The starting design is an antibody Fv modelled against an ester cyclase from Pseudomonadota.

Target: MSTAELATRLQTERQAVETLYRAFSENNPDLVDSVLAADWDDIPLAPGQGQGPEGIKPIIRSLADAFPDVRIVIHDMVQAPGQVAVRAEITGTHLGELFGIAATGKQVSFRLHEFHALENGRVVTTWHMEDWFGLFLQLGQFPQA

Starting design: VH: QVQLVQSGAEVKKPGSSVKVSCKASGYNFTRSLTHWVRQAPGQGLEWMGWIIPVKDKTQYNEKFKGRVTITADKSTSTAYMELSSLRSEDTAVYYCARLDLYGGYWGQGTTVTVSS VL: DIQMTQSPSSLSASVGDRVTITCKASQNILTHVAWYQQKPGKAPKSLISSASTLQSGVPSRFSGSGSGTDFTLTISSLQPEDFATYFCQQQFDAPATFGQGTKVEIK

Predicted starting complex, target first:
Amino acid sequence: MSTAELATRLQTERQAVETLYRAFSENNPDLVDSVLAADWDDIPLAPGQGQGPEGIKPIIRSLADAFPDVRIVIHDMVQAPGQVAVRAEITGTHLGELFGIAATGKQVSFRLHEFHALENGRVVTTWHMEDWFGLFLQLGQFPQA
Amino acid sequence: QVQLVQSGAEVKKPGSSVKVSCKASGYNFTRSLTHWVRQAPGQGLEWMGWIIPVKDKTQYNEKFKGRVTITADKSTSTAYMELSSLRSEDTAVYYCARLDLYGGYWGQGTTVTVSS
Amino acid sequence: DIQMTQSPSSLSASVGDRVTITCKASQNILTHVAWYQQKPGKAPKSLISSASTLQSGVPSRFSGSGSGTDFTLTISSLQPEDFATYFCQQQFDAPATFGQGTKVEIK
Repeated sequence: MSTAELATRLQTERQAVETLYRAFSENNPDLVDSVLAADWDDIPLAPGQGQGPEGIKPIIRSLADAFPDVRIVIHDMVQAPGQVAVRAEITGTHLGELFGIAATGKQVSFRLHEFHALENGRVVTTWHMEDWFGLFLQLGQFPQA
Repeated sequence: QVQLVQSGAEVKKPGSSVKVSCKASGYNFTRSLTHWVRQAPGQGLEWMGWIIPVKDKTQYNEKFKGRVTITADKSTSTAYMELSSLRSEDTAVYYCARLDLYGGYWGQGTTVTVSS
Repeated sequence: DIQMTQSPSSLSASVGDRVTITCKASQNILTHVAWYQQKPGKAPKSLISSASTLQSGVPSRFSGSGSGTDFTLTISSLQPEDFATYFCQQQFDAPATFGQGTKVEIK
């Protein structure tokens, strides 16, 4: 792979991951169709989440209902060919039910760390971790059961 | 580019009401909080409240509760702040702003003068 | 209400000086602090969000630090255009109160 081909690949892969996060920040679930593989694997799946790009769309909508002003802010991105690691942060105002917790009106910020594997310019696997514990501390409540 | 453009200066008599408008552009107004903040001459900044249009939800500073009403028109991307039962101490510059944990954008301000 | 106590209320300094402005919150507000600059006759301008995040287009001589109750805005080398009043604001809980402001005058 030439230096120019590598640079183009890395830029394409960065833009795919940025578009995935924009789908959340803009509450525009259909953006994922251009950047997720049809067999995209989200690890772990949330309870009730369907497989692939269609499975994440209700999650995007639910997050925007709970946090209508949600933003995913990228702090760092580390790349190798076919791999993207992201240190990010989710921010918003808690204005809808989330994990059984009624809207509190509080502004919140909690960490999101993800690793993405990419093939042919599309994300094929995402491993994710959200600081839900930090969120619940900010809300002053924890989910029941 | 994010912009907040406010209505022009107003002179009001004590006991009347004022309604200030704030037209937003360059971002998703409907899903964002619009804050109202005032500044009396020579004084600091005082938070009045916010609205988030998608939920039609407001939060008010208790100091102004009963006198302030914040509304929004989603179709024109415009927020409004109405302050009733005006007193001379309500003379101030009134700002709308989009404020969050990632930054803030401010309108140019609207001078409201309350005098007899 | 969460009170934000700013100090000093005013200061005079020379070009090139290091200037430090502090805010103390009446309770733990994590890092939910913003800093603003306001020049006479103008709307406030955002400088720092989340205690330490520099806003786009703000010169790197501005920095913010702190967590919990004690927060600091630092101007590492004061410039003539930094004459202004500076405010902190907590964004932890309503009402989203401001500090009373610090007026910085250039000698």

Numbering runs sequentially along each chain. Heavy-chain CDR-H2 covers target P68 and L95, with heavy-chain R31 beside target E26 and CDR-H3 across the strands bearing target V73, T91 and V108. The light chain reaches target K106 and Q138. All structures and outcomes here are computed, with no experimental confirmation. Each variant is built on the best design so far, the incumbent.

## Variant 1

Heavy-chain L33S + light-chain D93E alters a leucine grazing target D69 and T93 and an aspartate salt-bridged to target K106. This variant's predicted binding is far weaker than the starting design's. No reliable pose emerges, so contacts cannot explain the loss.

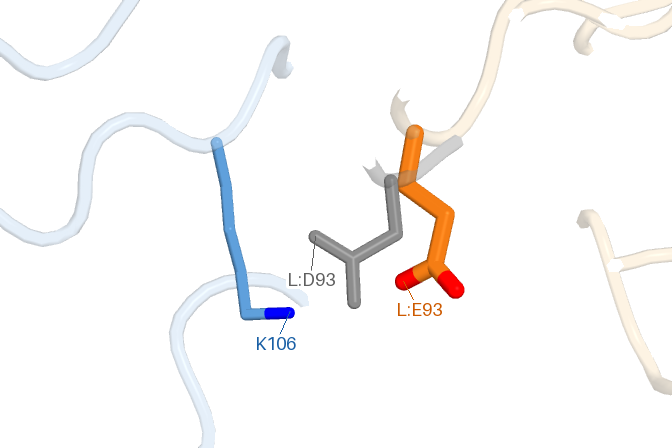
Light-chain D93E near target K106, with the old side chain gray, the new one orange and target residues blue. Only one of the repeated predictions is pictured each time, with dashes for its possible hydrogen bonds; the text counts only contacts that most of the models share.

## Variant 2

Heavy-chain K55I+Y102H replaces a lysine that salt-bridges target D65 and touches P68 and L95, and a tyrosine resting on target V73 and T91. Predicted affinity improves, making this the incumbent. The isoleucine keeps the P68 and L95 contacts, while the histidine adds contact with target R71 and a hydrogen bond to T91. Either a nonpolar match at the first patch or a polar one at the second could explain the gain.

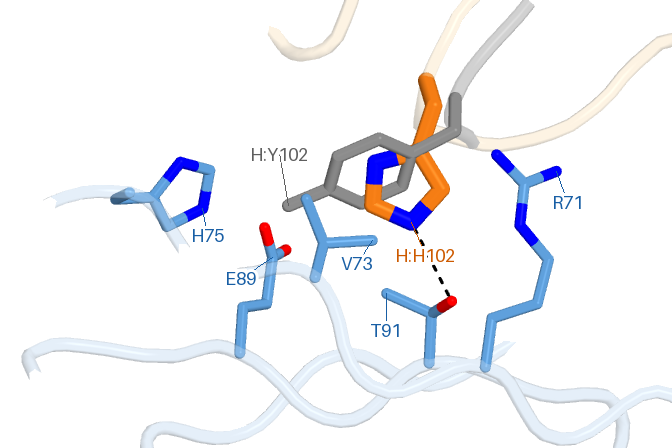
Heavy-chain Y102H among target R71, V73, E89 and T91.

## Variant 3

Heavy-chain L101D + light-chain F92L changes a leucine lying against target V108 and S109 and a phenylalanine brushing target K106, Q107 and Q138. According to the prediction, it binds worse than the incumbent. Both new residues meet target Q107, the leucine through a backbone hydrogen bond. Losing nonpolar contact from CDR-H3 may outweigh that bond.

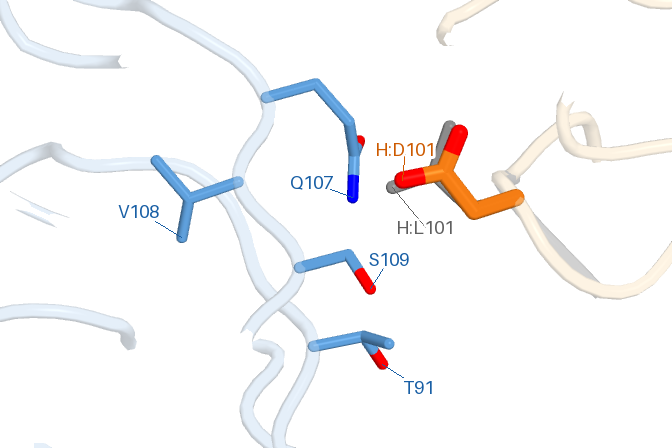
Heavy-chain L101D beside target Q107, V108 and S109.

## Variant 4

Heavy-chain R31E+W50I reverses a charge now only skimming target E26, N27, P68 and D69, and removes a ring from target L95. Binding is computed to be weaker than the incumbent's. The pose shifts, with the glutamate touching P68 and the isoleucine finding no stable partner. Both the lost ring and an acid near acidic target residues are plausible costs.

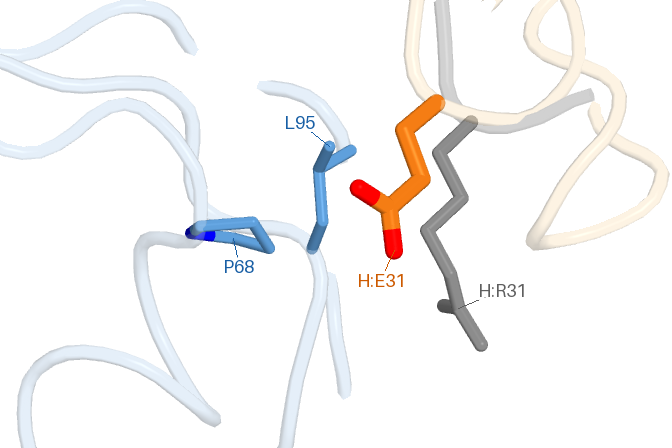
Heavy-chain R31E near target P68 and L95, with the old binder laid onto the new pose.

## Variant 5

Heavy-chain R31W+I55Y+L101I changes the arginine near target E26, the isoleucine on target P68 and L95, and the leucine on target V108 and S109. Predicted affinity falls sharply. The variant cannot be placed with confidence, so crowding by the new rings is only a guess.

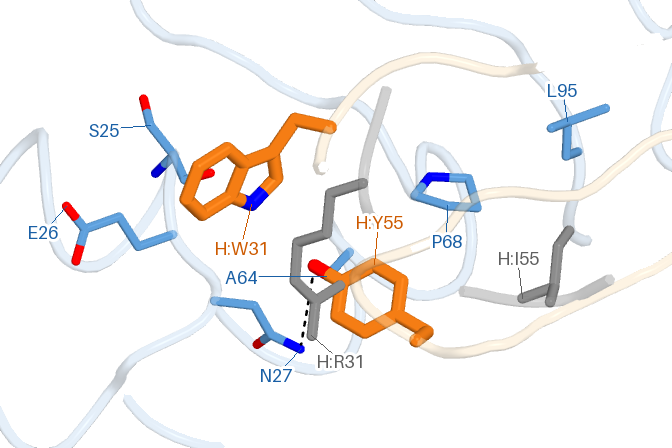
Heavy-chain R31W+I55Y with target E26, N27, P68 and L95.

## Variant 6

Heavy-chain R31G + light-chain F92N replaces two residues in glancing contact, around target E26 and Q107 respectively. The prediction has it binding worse than the incumbent. Glycine makes only faint contact, asparagine forms a backbone hydrogen bond with Q107, and heavy-chain H102 leaves target R71. Smaller side chains and a looser CDR-H1 may contribute.

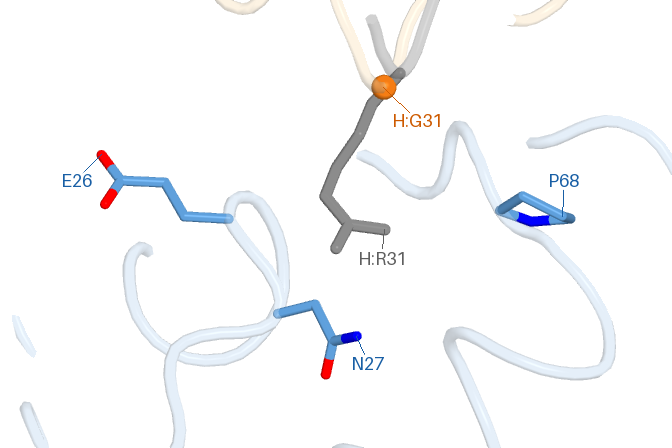
Heavy-chain R31G near target E26, N27 and P68.

## Variant 7

Heavy-chain I52M+L101W + light-chain F92I alters the isoleucine on target P68, D69 and L95, the leucine on target V108 and S109, and the phenylalanine near target Q107. Modelled binding is weaker than the incumbent's. Methionine keeps the old contacts, tryptophan hydrogen-bonds to target E89 but leaves V108, and the new isoleucine merely grazes target K106. The added bond may not repay the lost nonpolar fit.

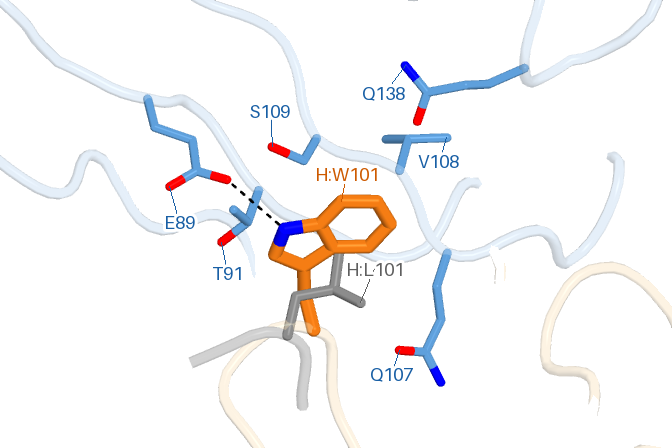
Heavy-chain L101W among target E89, T91, V108 and S109.

## Variant 8

Heavy-chain L33Y + light-chain L30N replaces leucines touching target D69 and Q138 respectively. Expected affinity drops far below the incumbent's, and no dependable pose remains. Serine and tyrosine at heavy-chain 33 both accompany large losses, suggesting a size-sensitive site, though neither is tested alone.

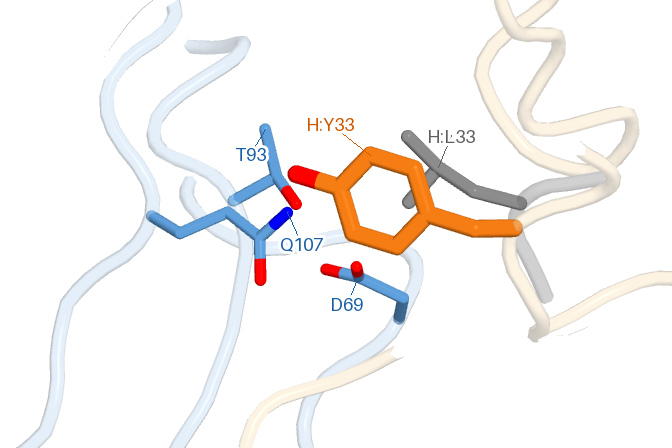
Heavy-chain L33Y near target D69, T93 and Q107, with the variant laid onto the earlier pose.

## Variant 9

Heavy-chain T30A + light-chain F92W changes a threonine without lasting target contact and the phenylalanine skimming target K106, Q107 and Q138. It is predicted to bind better and becomes the incumbent. Tryptophan settles against all three and makes a backbone hydrogen bond with Q107, while alanine stays off the target. The broader ring is the likelier cause, although heavy-chain R31, next to the alanine, also gains contact with target E26.

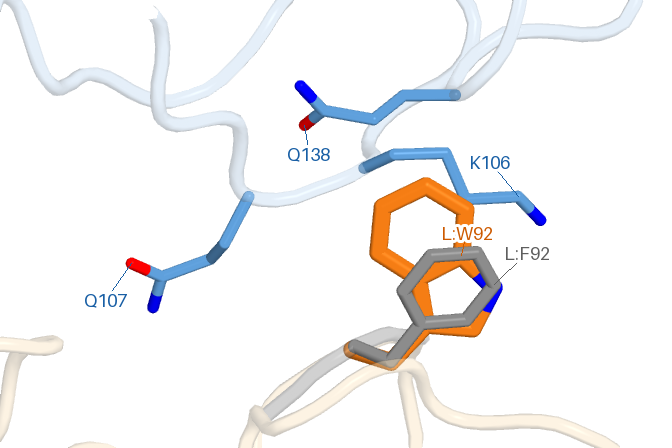
Light-chain F92W with target K106, Q107 and Q138.

## Variant 10

Heavy-chain R31K+D100N replaces an arginine now hydrogen-bonded to the backbone of target S25 and P68, and an aspartate salt-bridged to target R71. Predicted binding is far weaker than the incumbent's. Lysine simply touches P68, asparagine hydrogen-bonds to target D69, and light-chain W92 loses its bond to target Q107. These conservative-looking swaps probably remove specific chemistry: arginine's forked hydrogen-bond donor and aspartate's charge.

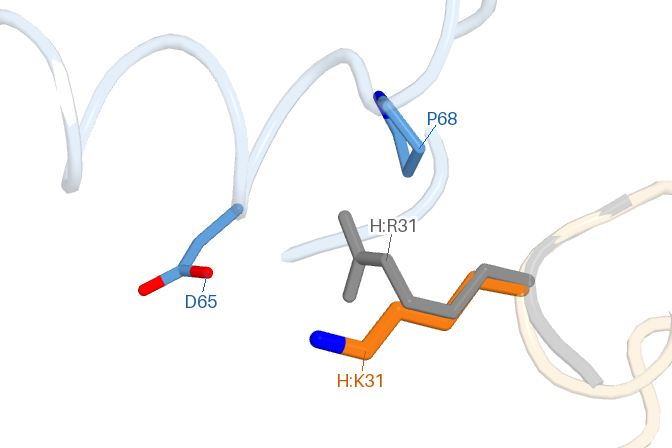
Heavy-chain R31K near target D65 and P68, with the old binder laid onto the new pose.

## Variant 11

Heavy-chain I52L + light-chain W92E+P95R changes the isoleucine on target P68 and D69, the tryptophan on target K106, Q107 and Q138, and a proline without stable target contact. Computed affinity rises, and this becomes the incumbent. Leucine keeps the old contacts, glutamate salt-bridges K106 while retaining the Q107 backbone bond, and arginine finds no steady partner. The charge pair may help, as may new contacts from heavy-chain L101 to target V108 and S109 and from heavy-chain H102 to target E89.

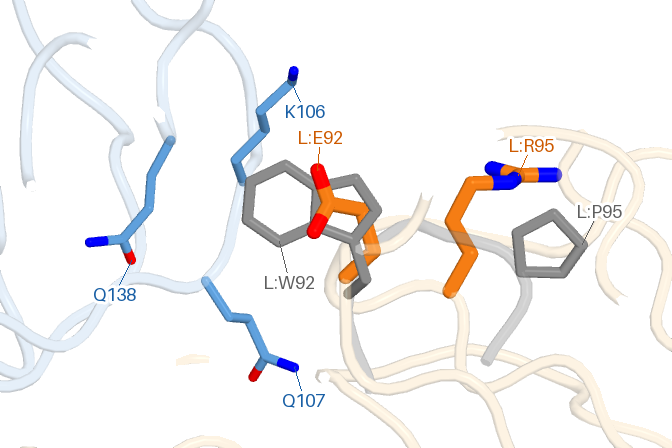
Light-chain W92E+P95R with target K106, Q107 and Q138.

## Variant 12

Heavy-chain R31V + light-chain L30F replaces the arginine touching target E26 and bonded to the P68 backbone, and the leucine on target Q138. According to the prediction, it binds worse than the incumbent. Phenylalanine keeps the Q138 contact, but valine hardly reaches the target, pointing to the lost arginine as the likelier cost.

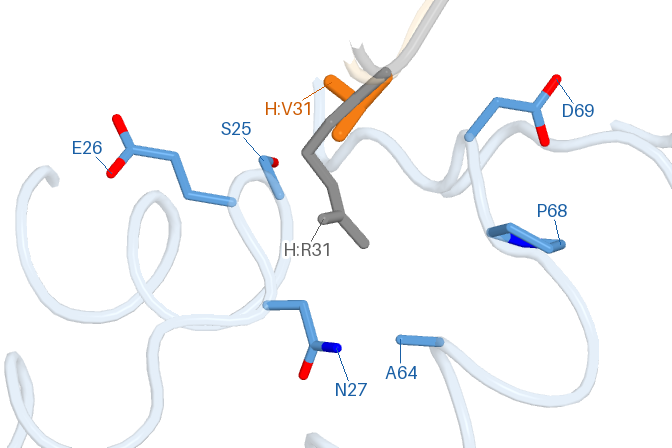
Heavy-chain R31V near target S25, E26, P68 and D69.

## Variant 13

Heavy-chain L99T + light-chain D93M changes a leucine grazing target Q107 and an aspartate whose backbone hydrogen-bonds to it. Modelled binding is on par with that of the incumbent, which stays. Threonine still grazes Q107, and methionine lies against target G105 and K106, perhaps trading one modest contact for another.

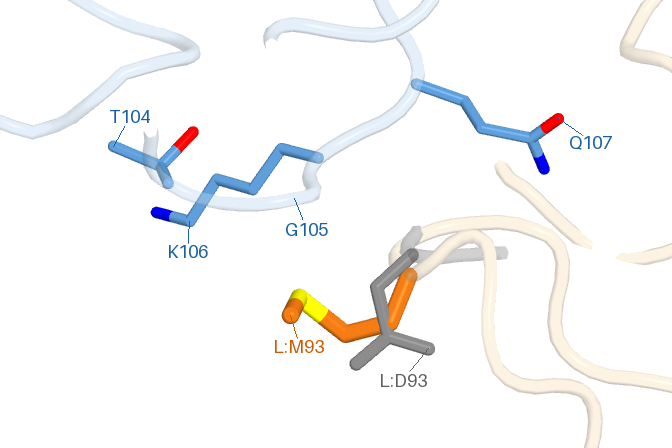
Light-chain D93M beside target G105, K106 and Q107.

## Variant 14

Heavy-chain H102I + light-chain E92M replaces the histidine bonded to target E89 and the glutamate paired with target K106. Predicted affinity is about unchanged, and the incumbent is kept. Isoleucine covers target V73 and T91, while methionine lies along K106 and preserves the backbone bond to target Q107. Packing, plus new hydrogen bonds from light-chain H32, may offset the lost polar interactions.

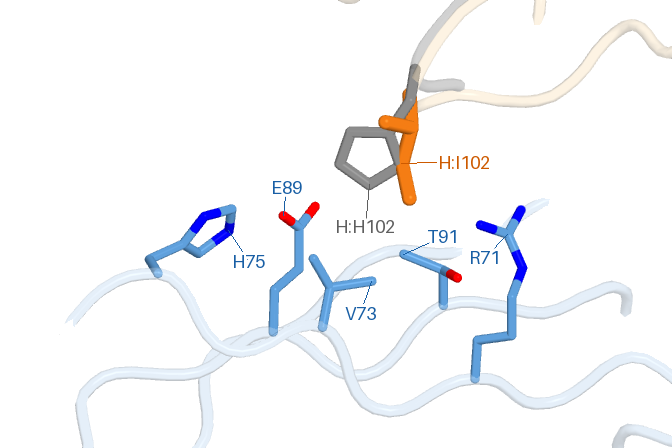
Heavy-chain H102I among target V73, E89 and T91.

## Variant 15

Heavy-chain D100Y + light-chain A94G alters the aspartate paired with target R71 and an alanine against target Q107. It is predicted to bind worse than the incumbent. Tyrosine leans on R71 and hydrogen-bonds to target T91, glycine retains little contact, and heavy-chain L101 leaves target Q107, V108 and S109. The ring's contacts apparently cannot replace the salt bridge and neighbouring packing.

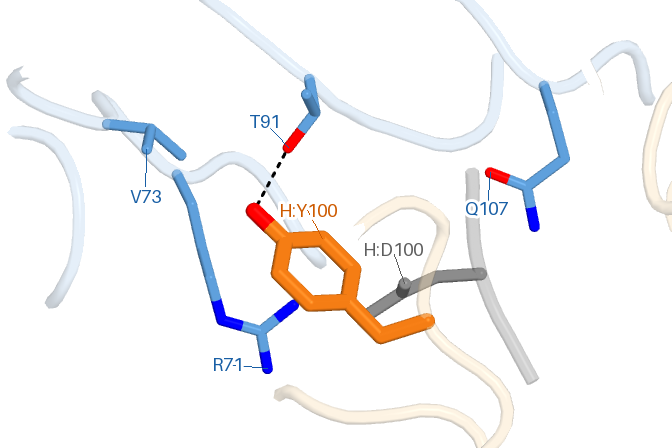
Heavy-chain D100Y near target R71, V73 and T91.

## Variant 16

Heavy-chain R31V+V54L changes the arginine holding target E26 and P68 and a valine at the edge of P68. Computed binding is far weaker than the incumbent's. The new valine makes only fleeting contacts, and leucine brushes target N27. The loss exceeds that of variant 12, which shares R31V, so the partner mutations seem to matter, though the contacts do not clearly show why.

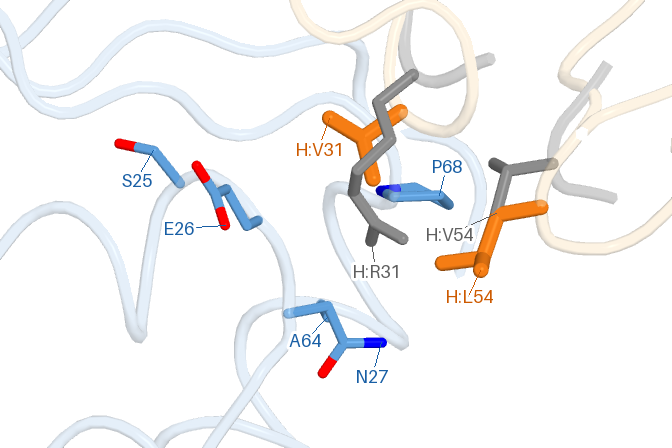
Heavy-chain R31V+V54L near target E26, N27 and P68.

## Variant 17

Heavy-chain L52Y+D100N+L101Q replaces the leucine on target P68 and D69, the aspartate paired with target R71, and the leucine spanning target Q107 to S109. Predicted affinity is greatly diminished. There is no trustworthy pose to interpret, but the result echoes earlier losses involving heavy-chain 100 and 101.

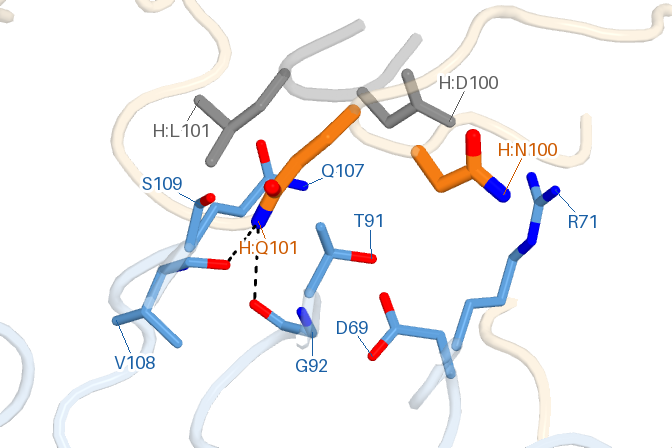
Heavy-chain D100N+L101Q with target D69, R71, Q107 and V108.

## What the predictions favor

The best design is variant 11, predicted to bind far better than the start. It carries heavy-chain T30A+I52L+K55I+Y102H and light-chain F92E+P95R.

Final design: VH: QVQLVQSGAEVKKPGSSVKVSCKASGYNFARSLTHWVRQAPGQGLEWMGWILPVIDKTQYNEKFKGRVTITADKSTSTAYMELSSLRSEDTAVYYCARLDLHGGYWGQGTTVTVSS VL: DIQMTQSPSSLSASVGDRVTITCKASQNILTHVAWYQQKPGKAPKSLISSASTLQSGVPSRFSGSGSGTDFTLTISSLQPEDFATYFCQQQEDARATFGQGTKVEIK

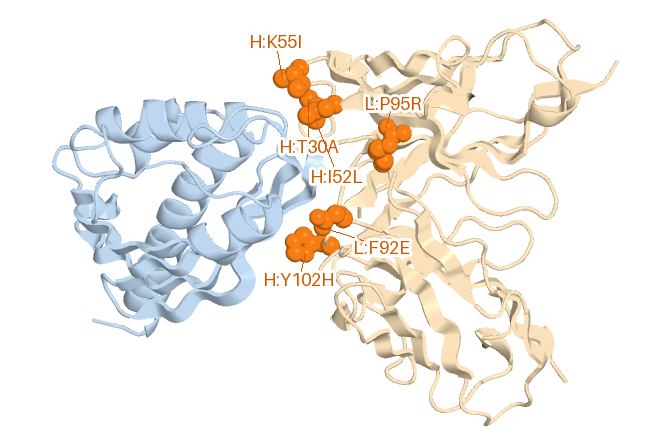
The final complex, with the target pale blue, the binder pale orange and side chains that differ from the start as orange spheres.

Because mutations always come in groups, each positional preference is an inference. The predictions favor three heavy-chain anchors: arginine at 31 to reach target E26 and the P68 backbone, aspartate at 100 to pair with target R71, and leucine at 101 to cover target Q107 to S109. They also favor nonpolar heavy-chain side chains at 50, 52 and 55 over target L95 and P68.

Other sites allow more choice. Heavy-chain 102 accepts histidine or isoleucine, and light-chain 93 aspartate or methionine. Light-chain 92 does well with a side chain that engages target K106 by charge or packing, alongside a backbone bond to target Q107 that does not by itself ensure a gain.

The predictions argue against replacing the anchors, even conservatively, shrinking heavy-chain W50, or making heavy-chain L33 much smaller or larger. A new hydrogen bond is a poor trade when it comes at the cost of an anchor's contacts.